Scientist: An arginine projects from a helix in the middle of this site, on a heavy metal-responsive transcriptional regulator from Cyanophyceae.

The target sequence is: MKIGELSSKSQVPIKTIRYYEEIGLLPVPERTEGHFRLFPSETIERLLFIKRLQMLGLSLQEVKECLAVFDRGELPCAELRVKLERHIKATDLQIQELTALRQQLYDTLQNWDENPQPQANIICPNLQI

The starting minibinder is: SRRAYFRKMRRVATEFLRAQGQSEAVVDEAVALATAAEEEGEAPEDAEDVLFMYFKDQGIPVEERFKFLARLQ

The predicted pose of the binder on its target:
């Protein structure tokens, strides 16, 4: 199918399809006599797979690694599981950091002095700790 | 309109390729590809893709080829 039909059927913007081909996520398709690229119908599922993994926070390099396993004739499931577990762990650490920050904000405001006295070389007397 | 869009495509392709230092033979071929696509009733996005790939064949980097497409919008 030509790129316009591929975009319509996959719901992936044409500019995104061009980019994925340029970075090697899509196989180089054959061209017609009129120089139109012809994408095989399997490209629809490949595009959807790429988008699903990106929505889960995987990098394009990580997606490319999963597709390389598939392109060798193997299921990428074990490779994908390792990547997803890694992302869960990284996400857990971010939640812990944001939780600690939220607590710091509460602690900073707990004894906030609404009538602070000026102090030499101090920008905000309430924000010294 | 369709005709105005293909006229813009040929004009922008000509300007772009000349700015890239491409020969007049390359410019003429790009114009011919856009014209043939118009005459065959091809969708504008498919004709844009023909030019995008033709520019790749001429060694134009992907970043520059995306700048060409941006000028058509």
């Amino acid at each position: 199918m030509k790129i316009g039909e591929l975009s319509s059927k996959s719901q992936v913007p044409i500019k995104t399809i061009r980019y994925y081909e340029e970075i090697g996520l899509l196989p180089v398709p054959e061209r017609t006599e009129g120089h139109f690229r012809l994408f095989p119908s399997e490209t629809i599922e490949r595009l959807l797979f790429i988008k699903r993994l990106q929505m889960l926070g995987l990098s394009l390099q990580e997606v490319k690694e999963c597709l390389a396993v598939f392109d060798r004739g193997e299921l990428p499931c074990a490779e994908l599981r390792v990547k997803l577990e890694r992302h869960i762990k990284a996400t857990d650490l971010q939640i812990q950091e944001l939780t600690a920050l939220r607590q710091q904000l509460y602690d900073t405001l707990q004894n906030w002095d609404e009538n602070p006295q000026p102090q030499a070389n101090i920008i905000c007397p309430n924000l010294q700790i | 309109s369709r005709r105005a869009y293909f006229r813009k495509m040929r004009r922008v392709a000509t300007e772009f390729l000349r700015a890239q230092g491409q020969s007049e033979a390359v410019v003429d071929e790009a114009v011919a590809l856009a014209t043939a696509a118009e005459e065959e009733g091809e969708a504008p996005e498919d004709a844009e893709d023909v030019l995008f790939m033709y520019f790749k064949d001429q060694g134009i980097p992907v970043e520059e080829r995306f700048k060409f497409l941006a000028r058509l919008q």

What surrounds that arginine?

Colleague: It is the target's Arg18, with Ile14, Tyr19 and Glu22 nearby and a loop carrying Arg31, His35, Phe36 and Arg37. The binder meets them mainly with its third and fourth helices. All structures here are predicted, and each outcome comes from comparing modelled interfaces, with nothing measured.

Scientist: Each edit goes into the baseline, the best binder so far. What does V50F do in the third helix?

Colleague: The mutant is predicted to bind far more weakly. The binder's Val50 rests against the target's His35 and Phe36, and with phenylalanine there is no reliable bound arrangement. The ring is probably too large for that space.

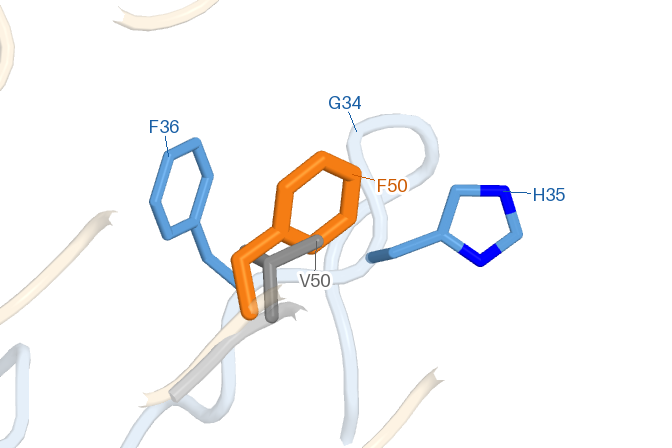
V50F beside the target's Gly34, His35 and Phe36, with the old side chain gray, the new one orange and target residues blue. The close-ups each come from a single predicted structure, whose polar contacts are dashed; the text counts only contacts that most of the models share.

Scientist: And M53R, a turn along that helix?

Colleague: Predicted affinity is much lower. The binder's Met53 lies against the target's Arg31 and Arg37, while the mutant's placement is uncertain. Methionine can nestle along arginine side chains without adding charge, whereas another arginine would likely repel them.

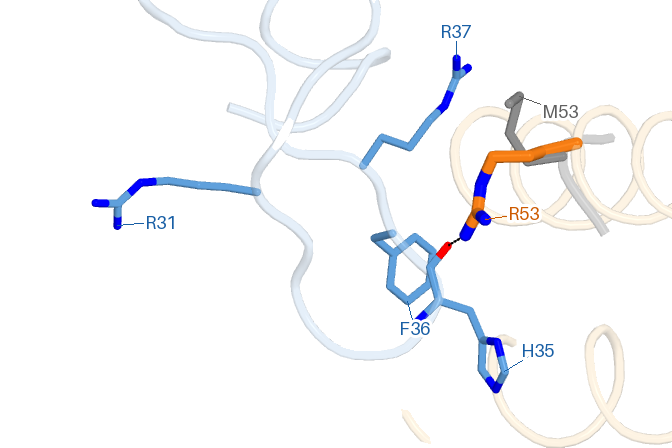
M53R with the target's Arg31, His35, Phe36 and Arg37.

Scientist: What about V62Y, in the fourth helix?

Colleague: It comes out ahead in the prediction and becomes the baseline. Valine touches only the target's Glu22, but tyrosine also reaches the target's Tyr19. That wider coverage seems to outweigh two losses: the binder's Lys56 gives up its salt bridge to the target's Glu22, and the binder's Phe66 leaves the target's Arg18.

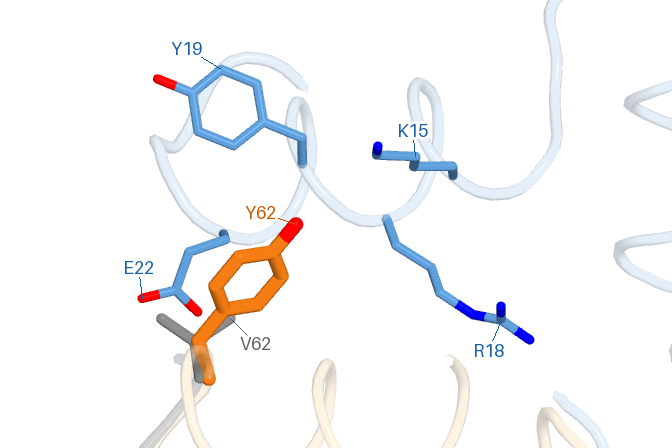
V62Y with the target's Lys15, Arg18, Tyr19 and Glu22.

Scientist: How does D57R fare, back in the third helix?

Colleague: It falls behind the baseline in the prediction. The binder's Asp57 forms a salt bridge with the target's Arg31, and arginine finds no lasting partner. The binder's Met53 loses touch with Arg31 too, so the acid may help hold that side chain in place.

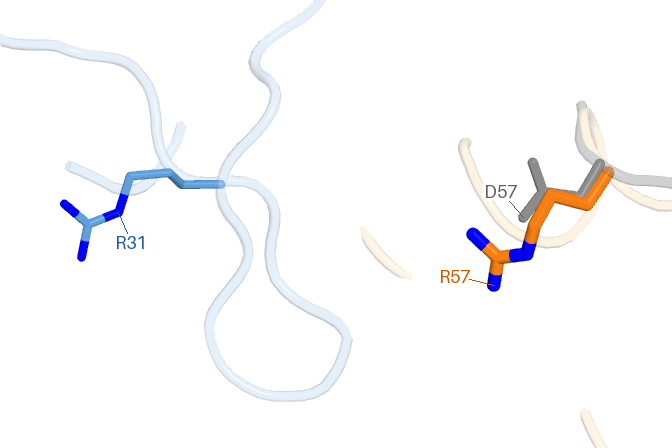
D57R and the target's Arg31.

Scientist: R65K keeps the charge in the fourth helix. What happens?

Colleague: Predicted binding is far weaker. The binder's Arg65 pairs with the target's Glu22, and the lysine mutant has no dependable docking position. Charge alone appears insufficient. Arginine's longer reach and flat, hydrogen-bonding end may be what suit this carboxylate.

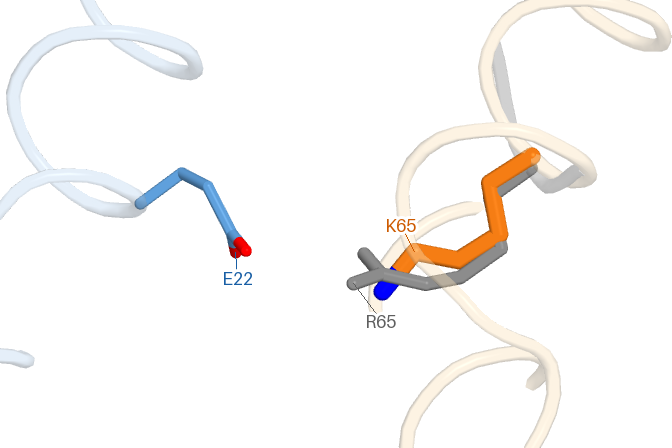
R65K and the target's Glu22.

Scientist: What does E42W do in the loop before the third helix?

Colleague: That mutant comes out far behind in the prediction. The binder's Glu42 makes a salt bridge with the target's Lys2 and leans on the target's Phe36. Tryptophan still meets Phe36 but cannot pair with the lysine, and the binder's Asp46 slips off Phe36. The larger ring apparently cannot make up for those losses.

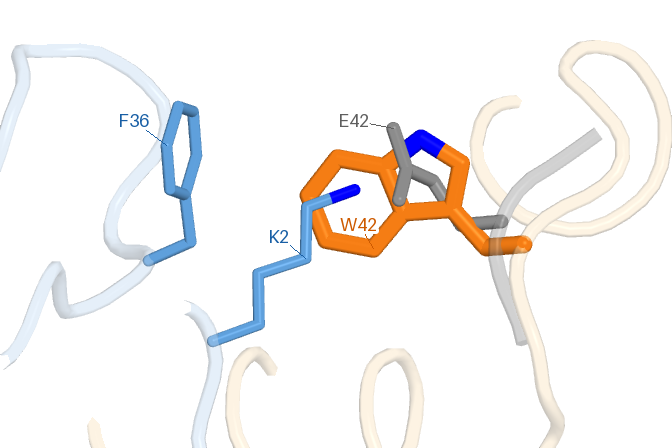
E42W with the target's Lys2 and Phe36.

Scientist: And E48F, in the third helix?

Colleague: Its predicted affinity is far lower. The binder's Glu48 only grazes the target's Arg18, yet the mutant cannot be placed with confidence. So faint a contact doesn't explain the result, though losing negative charge near a basic surface may contribute.

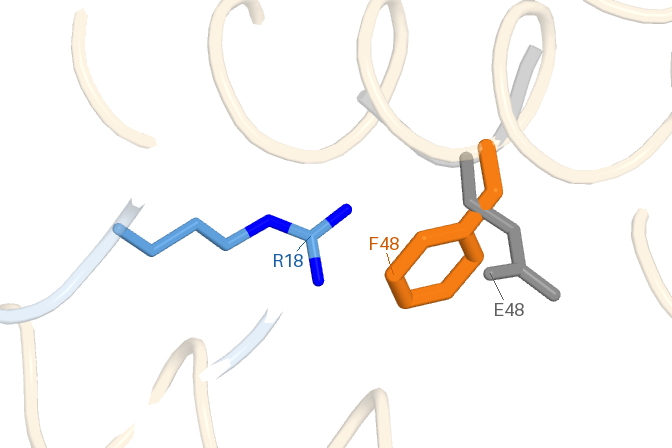
E48F and the target's Arg18.

Scientist: What if D49N and F52S go into that helix together?

Colleague: The pair is predicted to bind much more weakly, and how it would sit is unclear. The binder's Asp49 touches the target's Ile3 and forms salt bridges with its Arg18 and Arg37, while the binder's Phe52 lies against Arg18. Asparagine removes the charge and serine removes the ring. Either could matter, and this mutant cannot separate them.

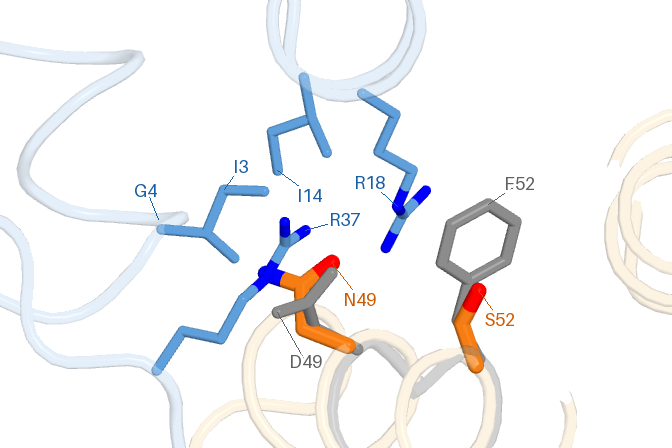
D49N and F52S laid onto the earlier design's pose, with the target's Ile3, Gly4, Ile14, Arg18 and Arg37.

Scientist: How about E45F, near the start of the same helix?

Colleague: Predicted affinity is about the same, so the baseline stays. The binder's Glu45 rests on the target's Ile14 without forming a salt bridge. Phenylalanine keeps that contact and adds the target's Gly4. There seems to be room for a ring here, but little to gain from it.

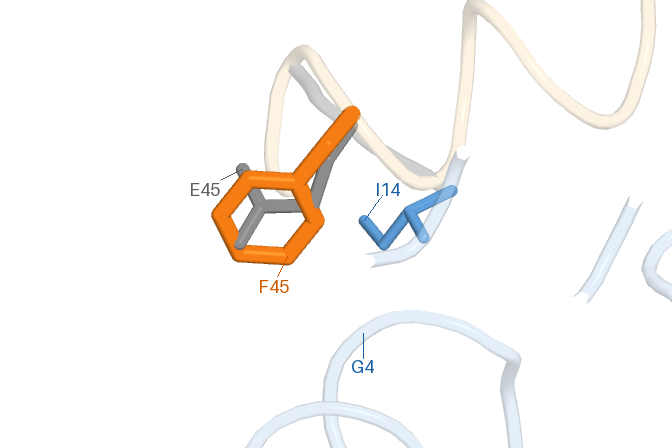
E45F with the target's Gly4 and Ile14.

Scientist: What does D49I do by itself?

Colleague: The prediction puts it far behind, with no trustworthy bound position. Isoleucine might suit the target's Ile3, but it cannot replace the aspartate's salt bridges to the target's Arg18 and Arg37. With the ring at binder position 52 untouched this time, the result suggests that Asp49 matters in its own right.

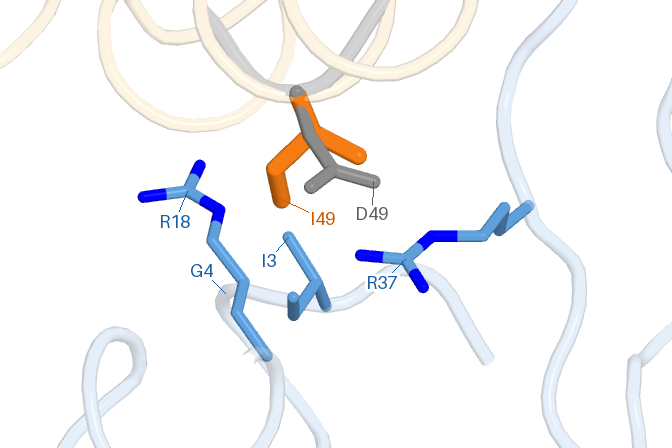
D49I laid onto the earlier design's pose, with the target's Ile3, Gly4, Arg18 and Arg37.

Scientist: And D57S with R65V, one in each of those helices?

Colleague: Together they give much lower predicted affinity. Neither new side chain keeps hold of the target, so the salt bridges to its Arg31 and Glu22 are gone. The binder's Met53 also parts from the target's Arg31, and the binder's Tyr62 from the target's Tyr19. The loss cannot be divided between the edits, although earlier substitutions at each position also fall behind.

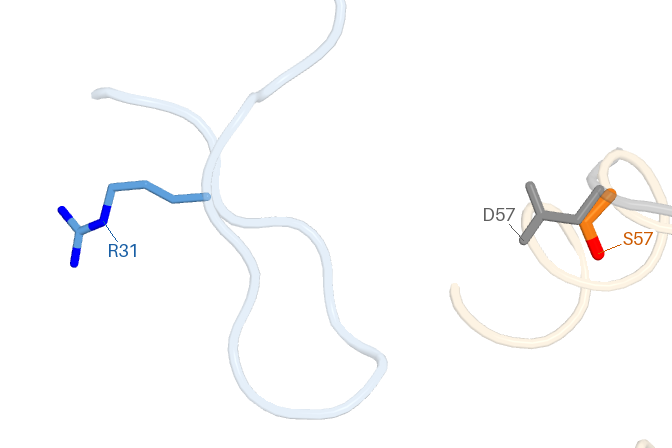
D57S and the target's Arg31.

Scientist: What is the outcome for L69K, in the fourth helix?

Colleague: This mutant is expected to bind far more weakly. The binder's Leu69 sits against the target's Arg18, and with lysine the complex is poorly defined. The edit trades a nonpolar contact for a positive charge beside that arginine, which is probably repulsive.

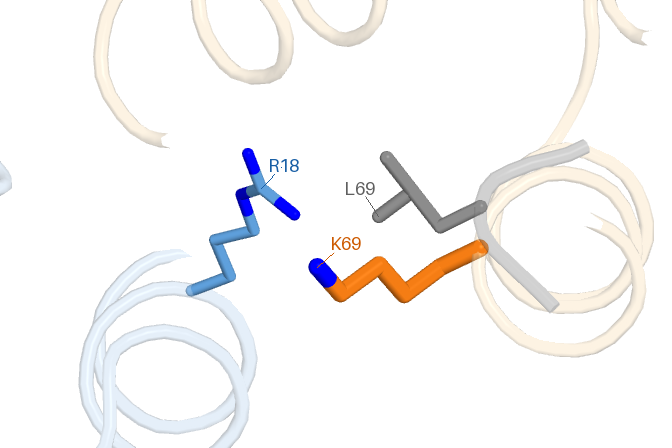
L69K and the target's Arg18.

Scientist: Back in the loop, what about E42Y?

Colleague: It lands far behind in the prediction, without a convincing fit to the target. Like tryptophan, tyrosine offers a ring to the target's Phe36 but no negative charge to its Lys2. Both results point to the value of glutamate's salt bridge, though bulk could also be a problem.

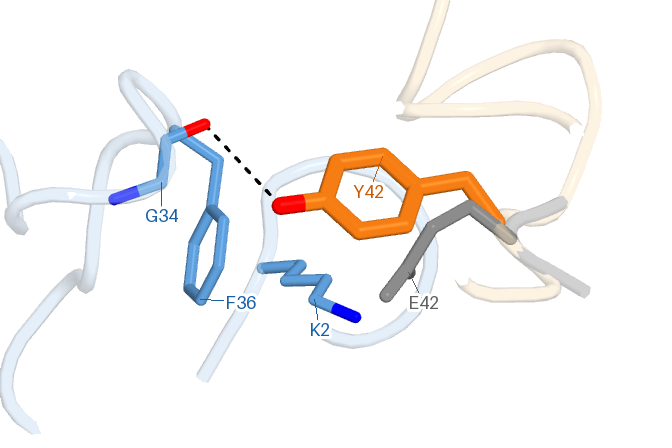
E42Y with the target's Lys2, Gly34 and Phe36.

Scientist: And D46L, early in the third helix?

Colleague: Predicted affinity drops sharply, and the mutant's position on the target is uncertain. The binder's Asp46 touches the target's Lys2 and Phe36 and hydrogen-bonds to the backbone of its Gly4. A leucine side chain cannot make that bond, and may leave the backbone group covered without a partner.

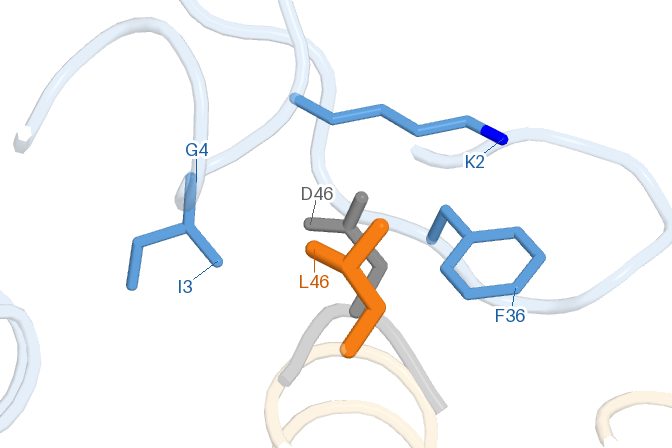
D46L with the target's Lys2, Ile3, Gly4 and Phe36.

Scientist: F52Y adds a hydroxyl in the third helix. How does it compare?

Colleague: It is predicted to bind more tightly and is carried forward with V62Y. Both rings lie against the target's Arg18, so the contacts don't explain the gain. Tyrosine may simply suit these charged surroundings better while preserving the contact between ring and arginine.

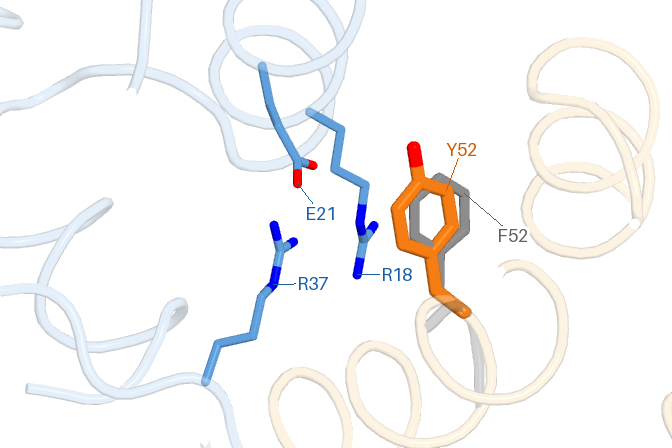
F52Y with the target's Arg18, Glu21 and Arg37.

Scientist: What happens with Q22M in a loop and F66E in the fourth helix?

Colleague: Predicted affinity is higher, and both edits join the baseline. Binder position 22 makes no consistent contact as either glutamine or methionine. The binder's Phe66 has no firm contact in the preceding baseline either, and glutamate there just brushes the target's Lys15 and Arg18. An acid near those positive charges could help, but neither edit is tested alone, so neither can take the credit.

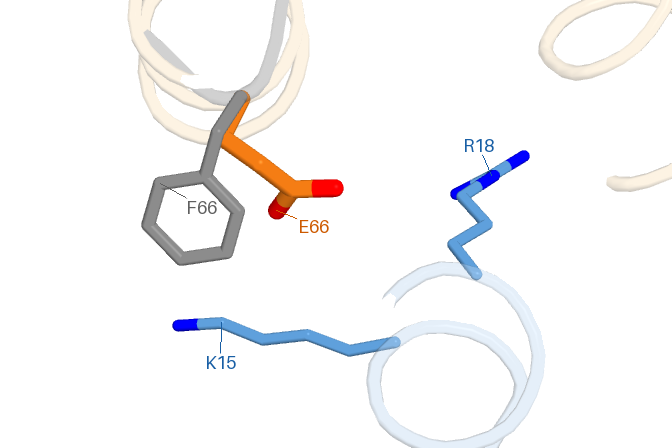
F66E with the target's Lys15 and Arg18.

Scientist: Returning to the third helix, what does V50N do?

Colleague: The mutant is predicted to bind more weakly. Asparagine keeps valine's contacts with the target's His35 and Phe36 and adds hydrogen bonds to the backbone of its Gly34 and Phe36. However, the binder's Leu33 loses contact with His35, and the new bonds may not repay the cost of taking an amide out of water. Taken with V50F, this suggests a spot suited to something small and nonpolar.

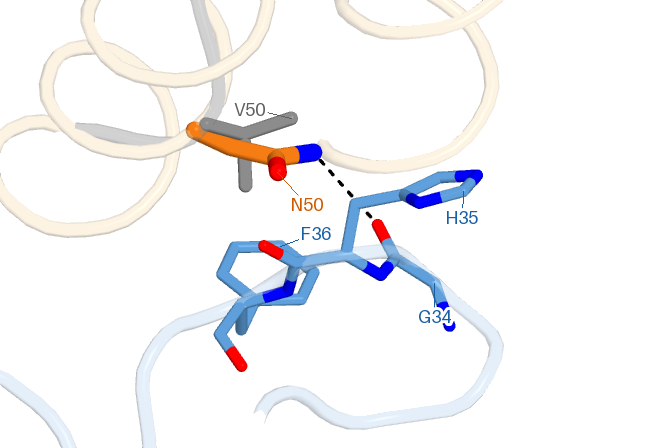
V50N with the target's Gly34, His35 and Phe36.

Scientist: And D46F, in the same helix?

Colleague: It trails the baseline by a wide margin in the prediction. Phenylalanine still touches the target's Lys2 and Phe36 but lacks the hydrogen bond to its Gly4. The binder's Glu42 also loses Phe36, and the binder's Arg65 loses its salt bridge to the target's Glu22. As with leucine, nonpolar bulk seems a poor substitute for this small acid.

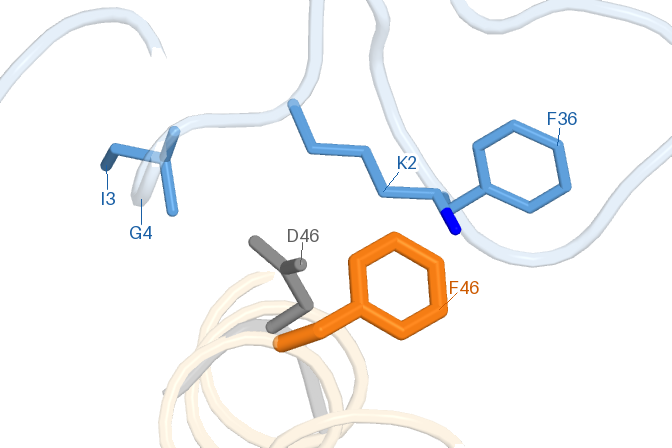
D46F with the target's Lys2, Ile3, Gly4 and Phe36.

Scientist: Which design is best overall?

Colleague: The one carrying Q22M, F52Y, V62Y and F66E. It is predicted to bind far more tightly than the start, with a confidently modelled interface.

Its sequence is: SRRAYFRKMRRVATEFLRAQGMSEAVVDEAVALATAAEEEGEAPEDAEDVLYMYFKDQGIPYEEREKFLARLQ

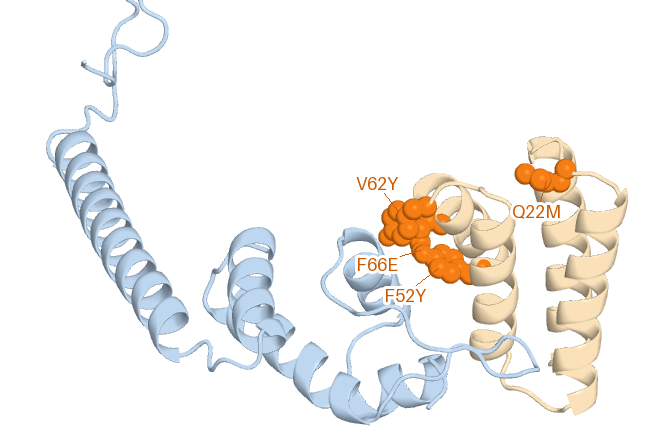
The final complex, with the target pale blue, the binder pale orange and side chains that differ from the start as orange spheres.

Scientist: So what does this target want from a binder?

Colleague: The predictions favor acids facing its basic residues: the binder's Asp49 at the target's Arg18 and Arg37, Asp57 at its Arg31, and Glu42 at its Lys2. The binder's Asp46 supplies a hydrogen bond to the target's Gly4 backbone, and Glu48 is worth keeping despite its faint contact. The target's Glu22 is better served by arginine than lysine at binder position 65.

Around those pairs, the predictions favor uncharged side chains that fit: the binder's Tyr52 and Leu69 against the target's Arg18, Met53 along its Arg31 and Arg37, Tyr62 across its Tyr19 and Glu22, and compact Val50 against its His35 and Phe36. Binder position 45 tolerates either glutamate or phenylalanine. The changes to avoid are positive charge beside the target's arginines, a large ring or an amide at binder position 50, and nonpolar or aromatic replacements for the acids at binder positions 42, 46, 48 and 49.